The binder covers a patch of β-strands and adjoining loops on invasion associated locus B (IalB) protein from an unclassified Pseudovibrio. It is a 66-residue minibinder with three helices. All structures and effects here come from a structural model and are plausible predictions, untested by experiment.

Target sequence: MGLFGSAYKFARRVRVQTLVFLACSLVMTPGFVQDATAGASFWQTKCEGVSREASGLRCVAVQTISLKKSKKLLFKFEVVAPPSNRKPYLLIQGPLGIHLSAGWQLFLDEKLQETLPINTCDARGCFSSKQLNADLLRSWSKGSKLMIKFAPSPGKEQIVDIPLQGFGKALNAIR

Starting binder: NILKSMDDSSIIALIVYLYENIPDKEKLIKILKEMIEELEKLIAAGRGDKGRALAMAKIYLDDAEQ

Each mutant is made from the reference, the best design so far, and compared with it. Mutations are always in the binder, and target residues are marked as such.

Q: What does I59L+Q66H do to the starting design?

A: It is predicted to impair binding severely. In the reference, I59 in helix 3 rests against target Y89 and S129, while the terminal Q66 hydrogen-bonds to target Y89 and Q131. The mutant has no reliable placement. Leucine branches differently and histidine is less flexible than glutamine, so either could spoil the fit around that tyrosine.

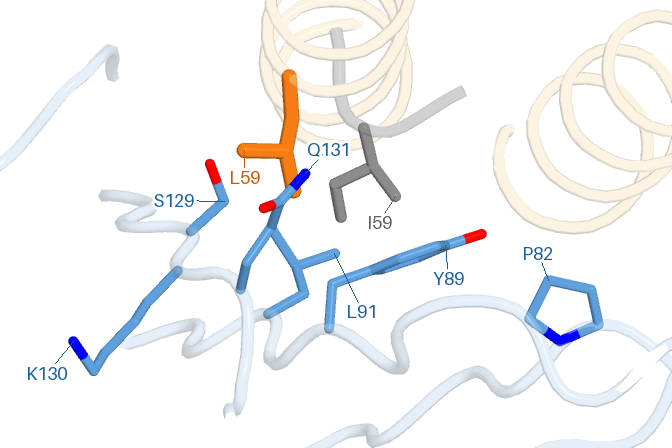
I59L near target Y89 and S129, with the old side chain gray, the new one orange and target residues blue. In every panel, a dashed line is a polar contact in that particular model; the text counts only contacts that most of the models share.

Q: How does E20L+Y60G fare?

A: Predicted binding diminishes sharply, and the model cannot place the binder with confidence. Loop residue E20 only grazes target S55, whereas Y60 in helix 3 lies against target P82. Glycine removes that ring and tends to loosen helices, making Y60G the likelier cause, though it is not tested alone.

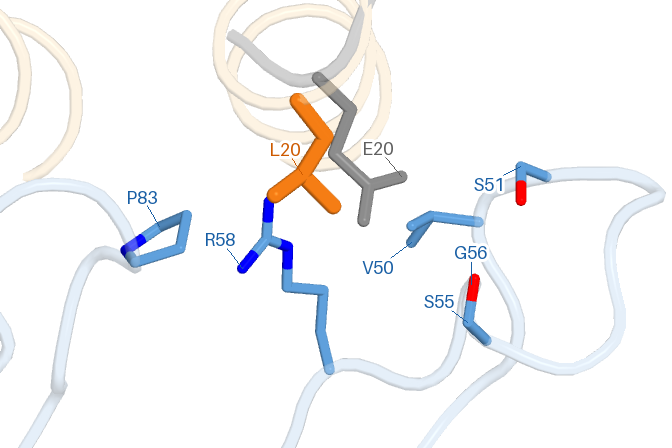
E20L near target S55 and R58, with the mutant overlaid on the reference pose.

Q: What follows from K50E+L54I+I59F?

A: This mutant is predicted to impair binding greatly, leaving its position uncertain. In the reference, the backbone of loop residue K50 hydrogen-bonds to target D122, and L54 in helix 3 touches target T120. Glutamate may repel the aspartate, isoleucine may fit less well, or phenylalanine may crowd target Y89; these effects cannot be separated.

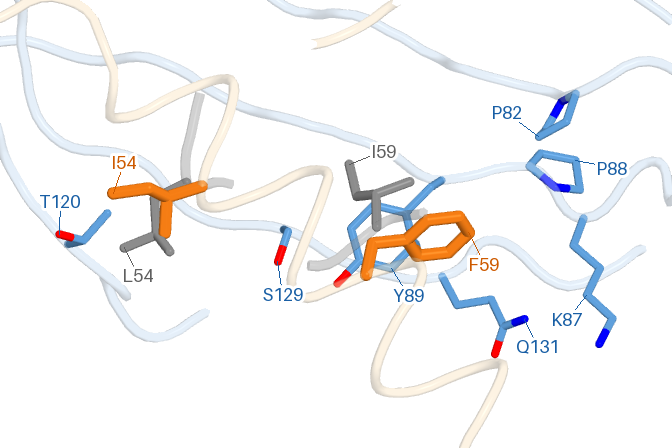
I59F and L54I, with target Y89, T120 and S129.

Q: What about A55Q, in helix 3?

A: Binding is predicted to stay about the same. Alanine scarcely reaches target L91 and F127; glutamine settles against both and hydrogen-bonds to target S129. The cost of burying a flexible polar side chain may cancel the gain.

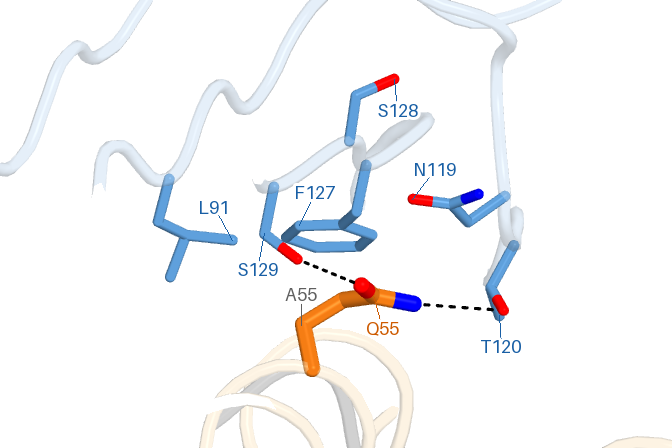
A55Q among target L91, F127 and S129.

Q: And the combination E20D+A55Q+D62H?

A: Again, little change in binding is predicted. D20 forms a salt bridge with target R58, and Q55 repeats its contacts, adding target N119 and T120. In helix 3, H62 preserves the aspartate's packing and hydrogen bond with target Y89. However, Q66 loses its hydrogen bonds to target Y89 and Q131, perhaps offsetting the additions.

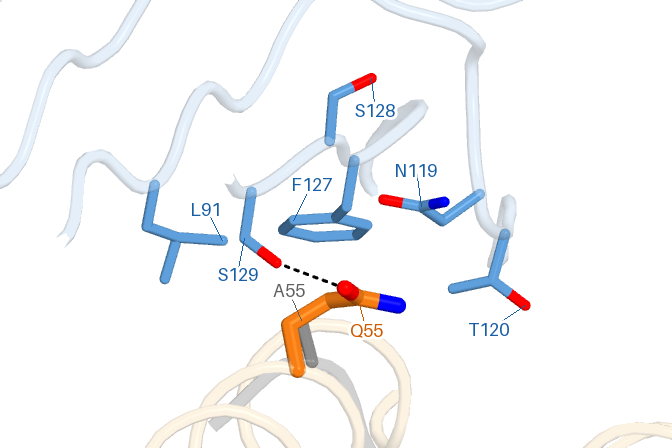
A55Q with target L91, N119, T120, F127 and S129.

Q: What happens with D62R+D63E, near the end of helix 3?

A: The pair is predicted to diminish binding drastically. R62 gives up the hydrogen bond to target Y89 and hardly meets the ring. E63 still hydrogen-bonds to target N85 and Y89, but loses the aspartate's bond to target S84 and its packing against the tyrosine. The binder shifts, breaking the backbone bond between its G48 and target A123. Longer side chains may fit poorly at this end.

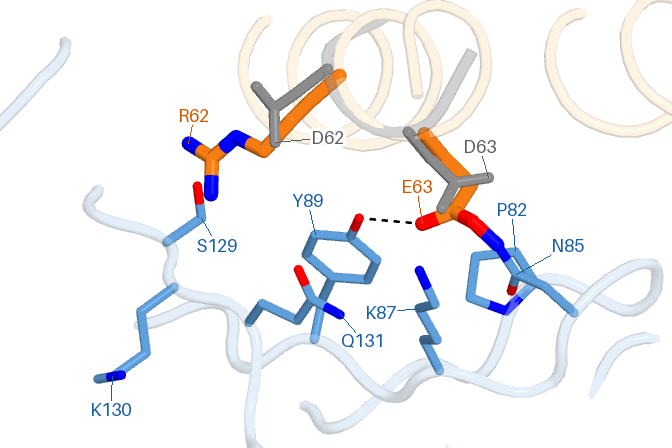
D62R and D63E near target P82, N85 and Y89, with the reference overlaid on the new pose.

Q: What is the effect of I22T, in the loop after helix 1?

A: Predicted binding is essentially unchanged. Neither residue keeps contact with the target, so the added polarity has no evident partner there.

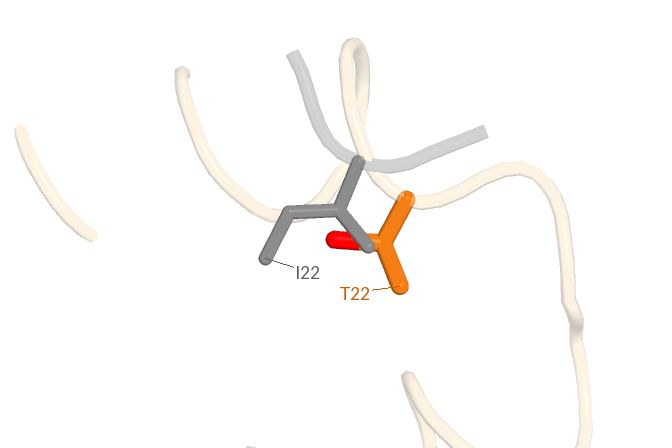
I22T, with no target residue near enough to show.

Q: How does N1S+E20P compare?

A: It is predicted to improve binding and becomes the reference. Neither S1, at the terminus, nor P20 steadily touches the target, and binder D8 now lies near the like-charged target D122. The contacts do not explain the gain, though proline might stiffen the loop after helix 1.

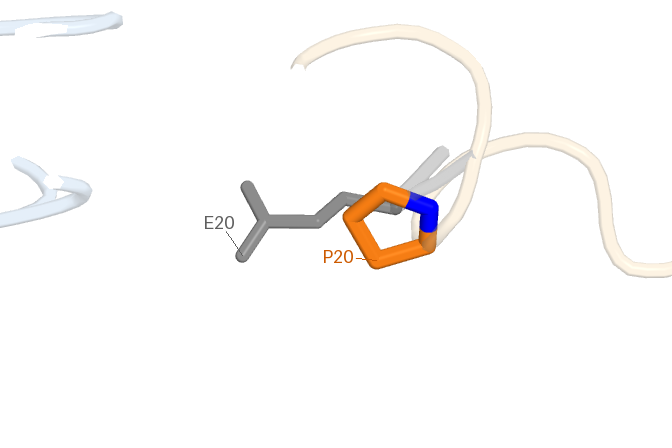
E20P, with the previous reference overlaid on the new pose and no target residue close enough to draw.

Q: What comes of L14Q+I31L+R52D?

A: The mutant is predicted to impair binding heavily, and no dependable pose emerges. L14 and I31, in helices 1 and 2, make no lasting target contact, though changing them could disturb the fold. R52 in helix 3 forms a salt bridge with target E78 and leans on target F127. Aspartate would shorten that reach and oppose the glutamate's charge, a plausible cause despite the nearby positive target R58 and K76.

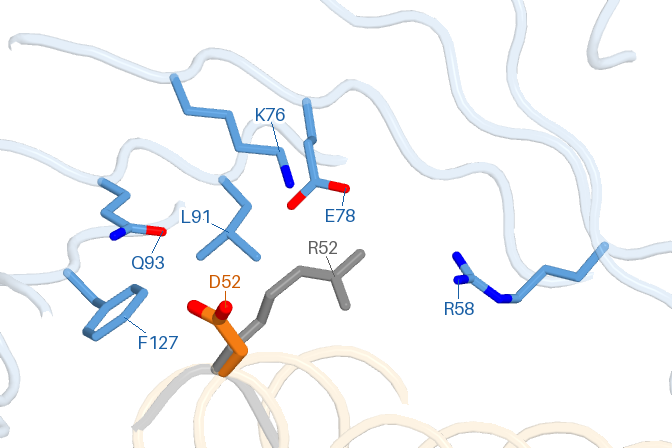
R52D near target K76, E78 and F127, with the mutant overlaid on the reference pose.

Q: What does D8E do in helix 1?

A: This mutation is predicted to boost binding and is carried forward. In the current reference, D8 sits near target D122 without the salt bridge to target R124 seen at the start. E8 forms that bridge, although D122 remains close. The binder also shifts, and its R52 now packs against target E78. Glutamate's extra methylene may allow the charge pairing in a better overall pose.

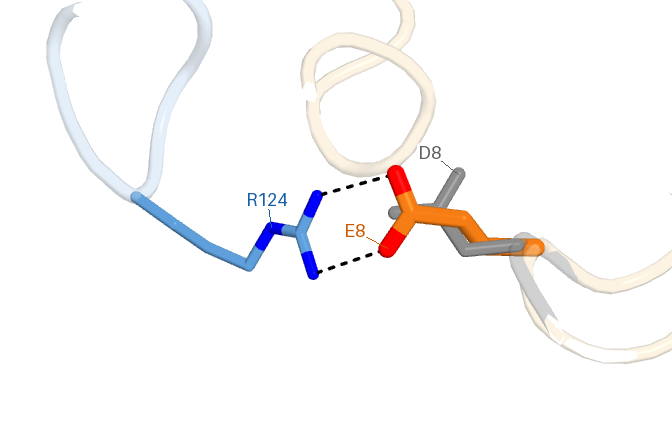
D8E beside target R124, with the previous reference overlaid on the new pose.

Q: How does E8D+R47K turn out?

A: It is predicted to diminish binding. Loop position 47 stays clear of the target, and D8 retains the bridge to target R124, so that bridge alone cannot explain glutamate's advantage. As the binder moves, its D49 also pairs with target R124 and its Y19 hydrogen-bonds to target S84. Meanwhile, binder R52 and Q66 lose their packing on target E78 and R86, respectively, which may matter more.

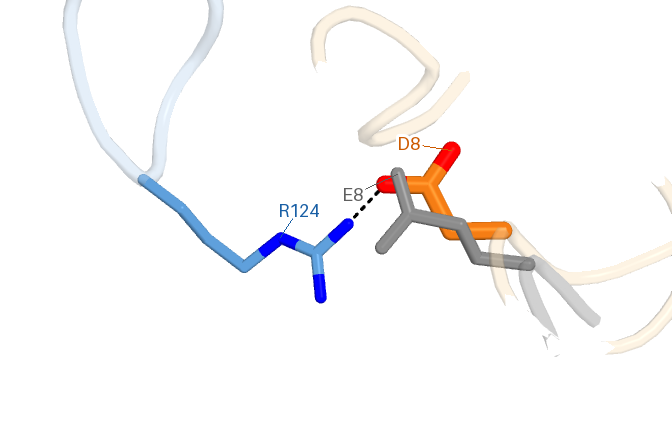
E8D beside target R124.

Q: What is expected of V16Q+P20I+D62I?

A: The combination is predicted to impair binding. Q16 in helix 1 keeps valine's contact with target R58 and adds a hydrogen bond to the backbone of target L57, while I20 reaches target P83. I62 still touches target Y89 but cannot hydrogen-bond to it. Binder R52, I59 and Q66 lose packing on target E78, V80 and R86, respectively, suggesting that gains around helix 1 come at the expense of helix 3.

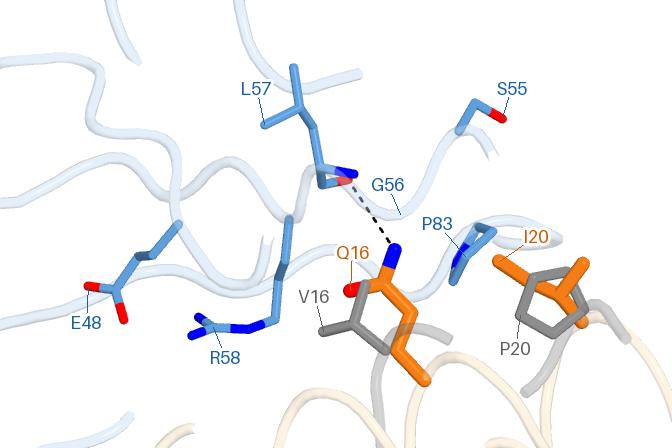
V16Q and P20I near target L57, R58 and P83.

Q: What results from E8K+A13T+Q66F?

A: Together they are predicted to diminish binding steeply. K8 replaces the salt bridge to target R124 with a meeting of positive charges. In helix 1, T13 loses alanine's contact with target G49. F66 stays against target R86 but forfeits the hydrogen bonds to target R86, Y89 and Q131. The binder shifts, and any of these changes could contribute.

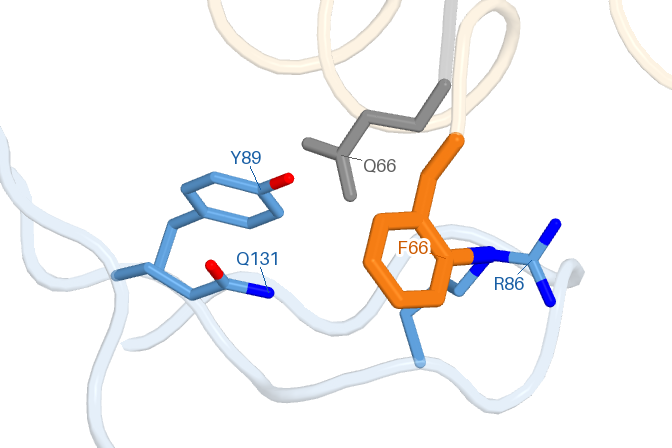
Q66F with target R86, Y89 and Q131.

Q: Where does I12V+I22T+D49P stand?

A: It is predicted to improve binding and takes over as the reference. The smaller V12 in helix 1 eases away from target E48, and T22 remains off the interface. P49 rests on target R124, where aspartate only brushed target D122 and R124. Proline may steady the loop before helix 3 while removing a negative charge near target D122. I22T alone was neutral earlier, but none of the three can be credited individually.

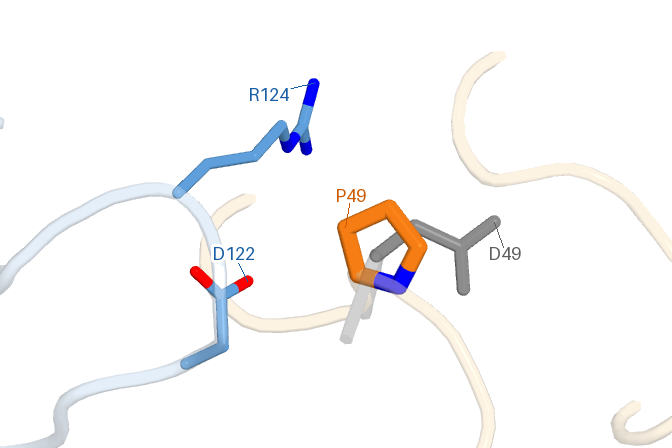
D49P beside target D122 and R124.

Q: What does K50L+D63N do?

A: Predicted binding holds roughly level, so neither mutation is kept. L50 maintains the hydrogen bond to target D122, which uses the backbone and needs no lysine. N63 loses the salt bridge and backbone bond to target R86 but preserves the contacts with target P82, S84 and Y89. Size and hydrogen bonding may count for more than charge at position 63.

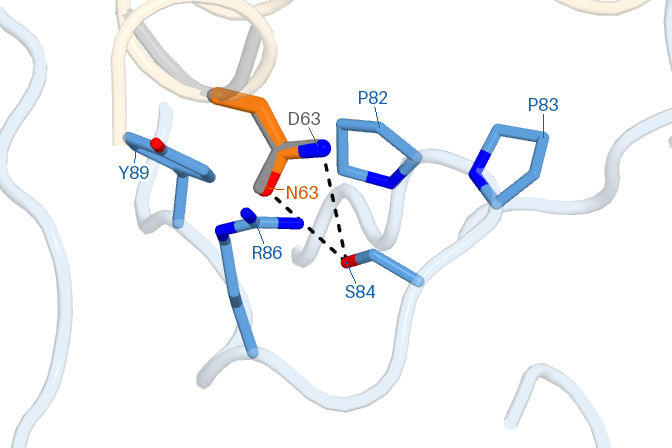
D63N near target S84, R86 and Y89, with the reference overlaid on the new pose.

Q: How does L54Q behave?

A: No appreciable change in binding is predicted, and the reference stands. Glutamine trades leucine's packing on target T120 for a hydrogen bond, while binder I43 loses contact with the same threonine. With both a methyl and a hydroxyl, threonine can plausibly suit either kind of partner.

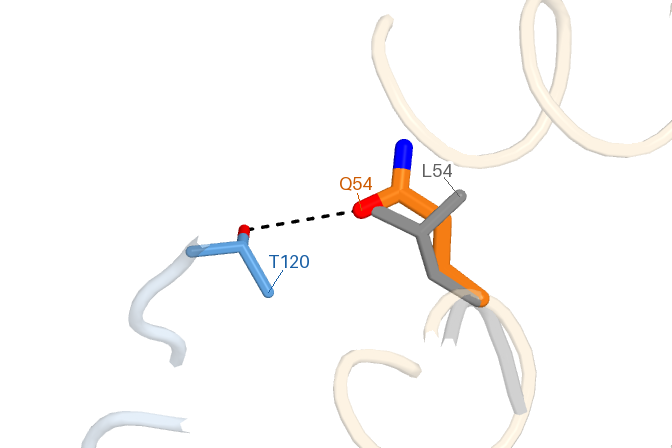
L54Q beside target T120.

The best design overall carries N1S+D8E+I12V+E20P+I22T+D49P and is predicted to bind far better than the start, with a confidently modelled interface.

Final binder: SILKSMDESSIVALIVYLYPNTPDKEKLIKILKEMIEELEKLIAAGRGPKGRALAMAKIYLDDAEQ

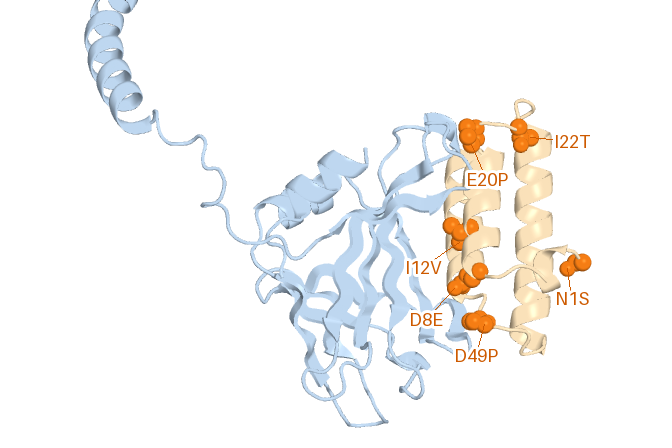
The final complex, with the target pale blue, the binder pale orange and the side chains that differ from the start as orange spheres.

The predictions favor a binder anchored by helix 3. Its R52 supplies a long positive side chain to target E48 and E78, and its hydrophobic M56, I59 and Y60 cover target V80, P82, Y89 and L91. At the end of the binder, positions 62, 63 and 66 appear to need hydrogen-bonding side chains around target Y89, with a short one at 63.

Near target D122 and R124, the model favors glutamate at binder position 8 and backbone hydrogen bonds from positions 50 and 51, with proline at 49 in the best design. That design also has proline at 20 and compact A13 and V16 against target G49. Binder positions 54 and 55 tolerate glutamine without a predicted gain.

The changes to avoid, though seen only in combinations, are reversing charge at binder positions 8, 50 or 52, reshaping I59, removing the Y60 ring, lengthening 62 and 63 together, and stripping hydrogen bonds from 62 or 66.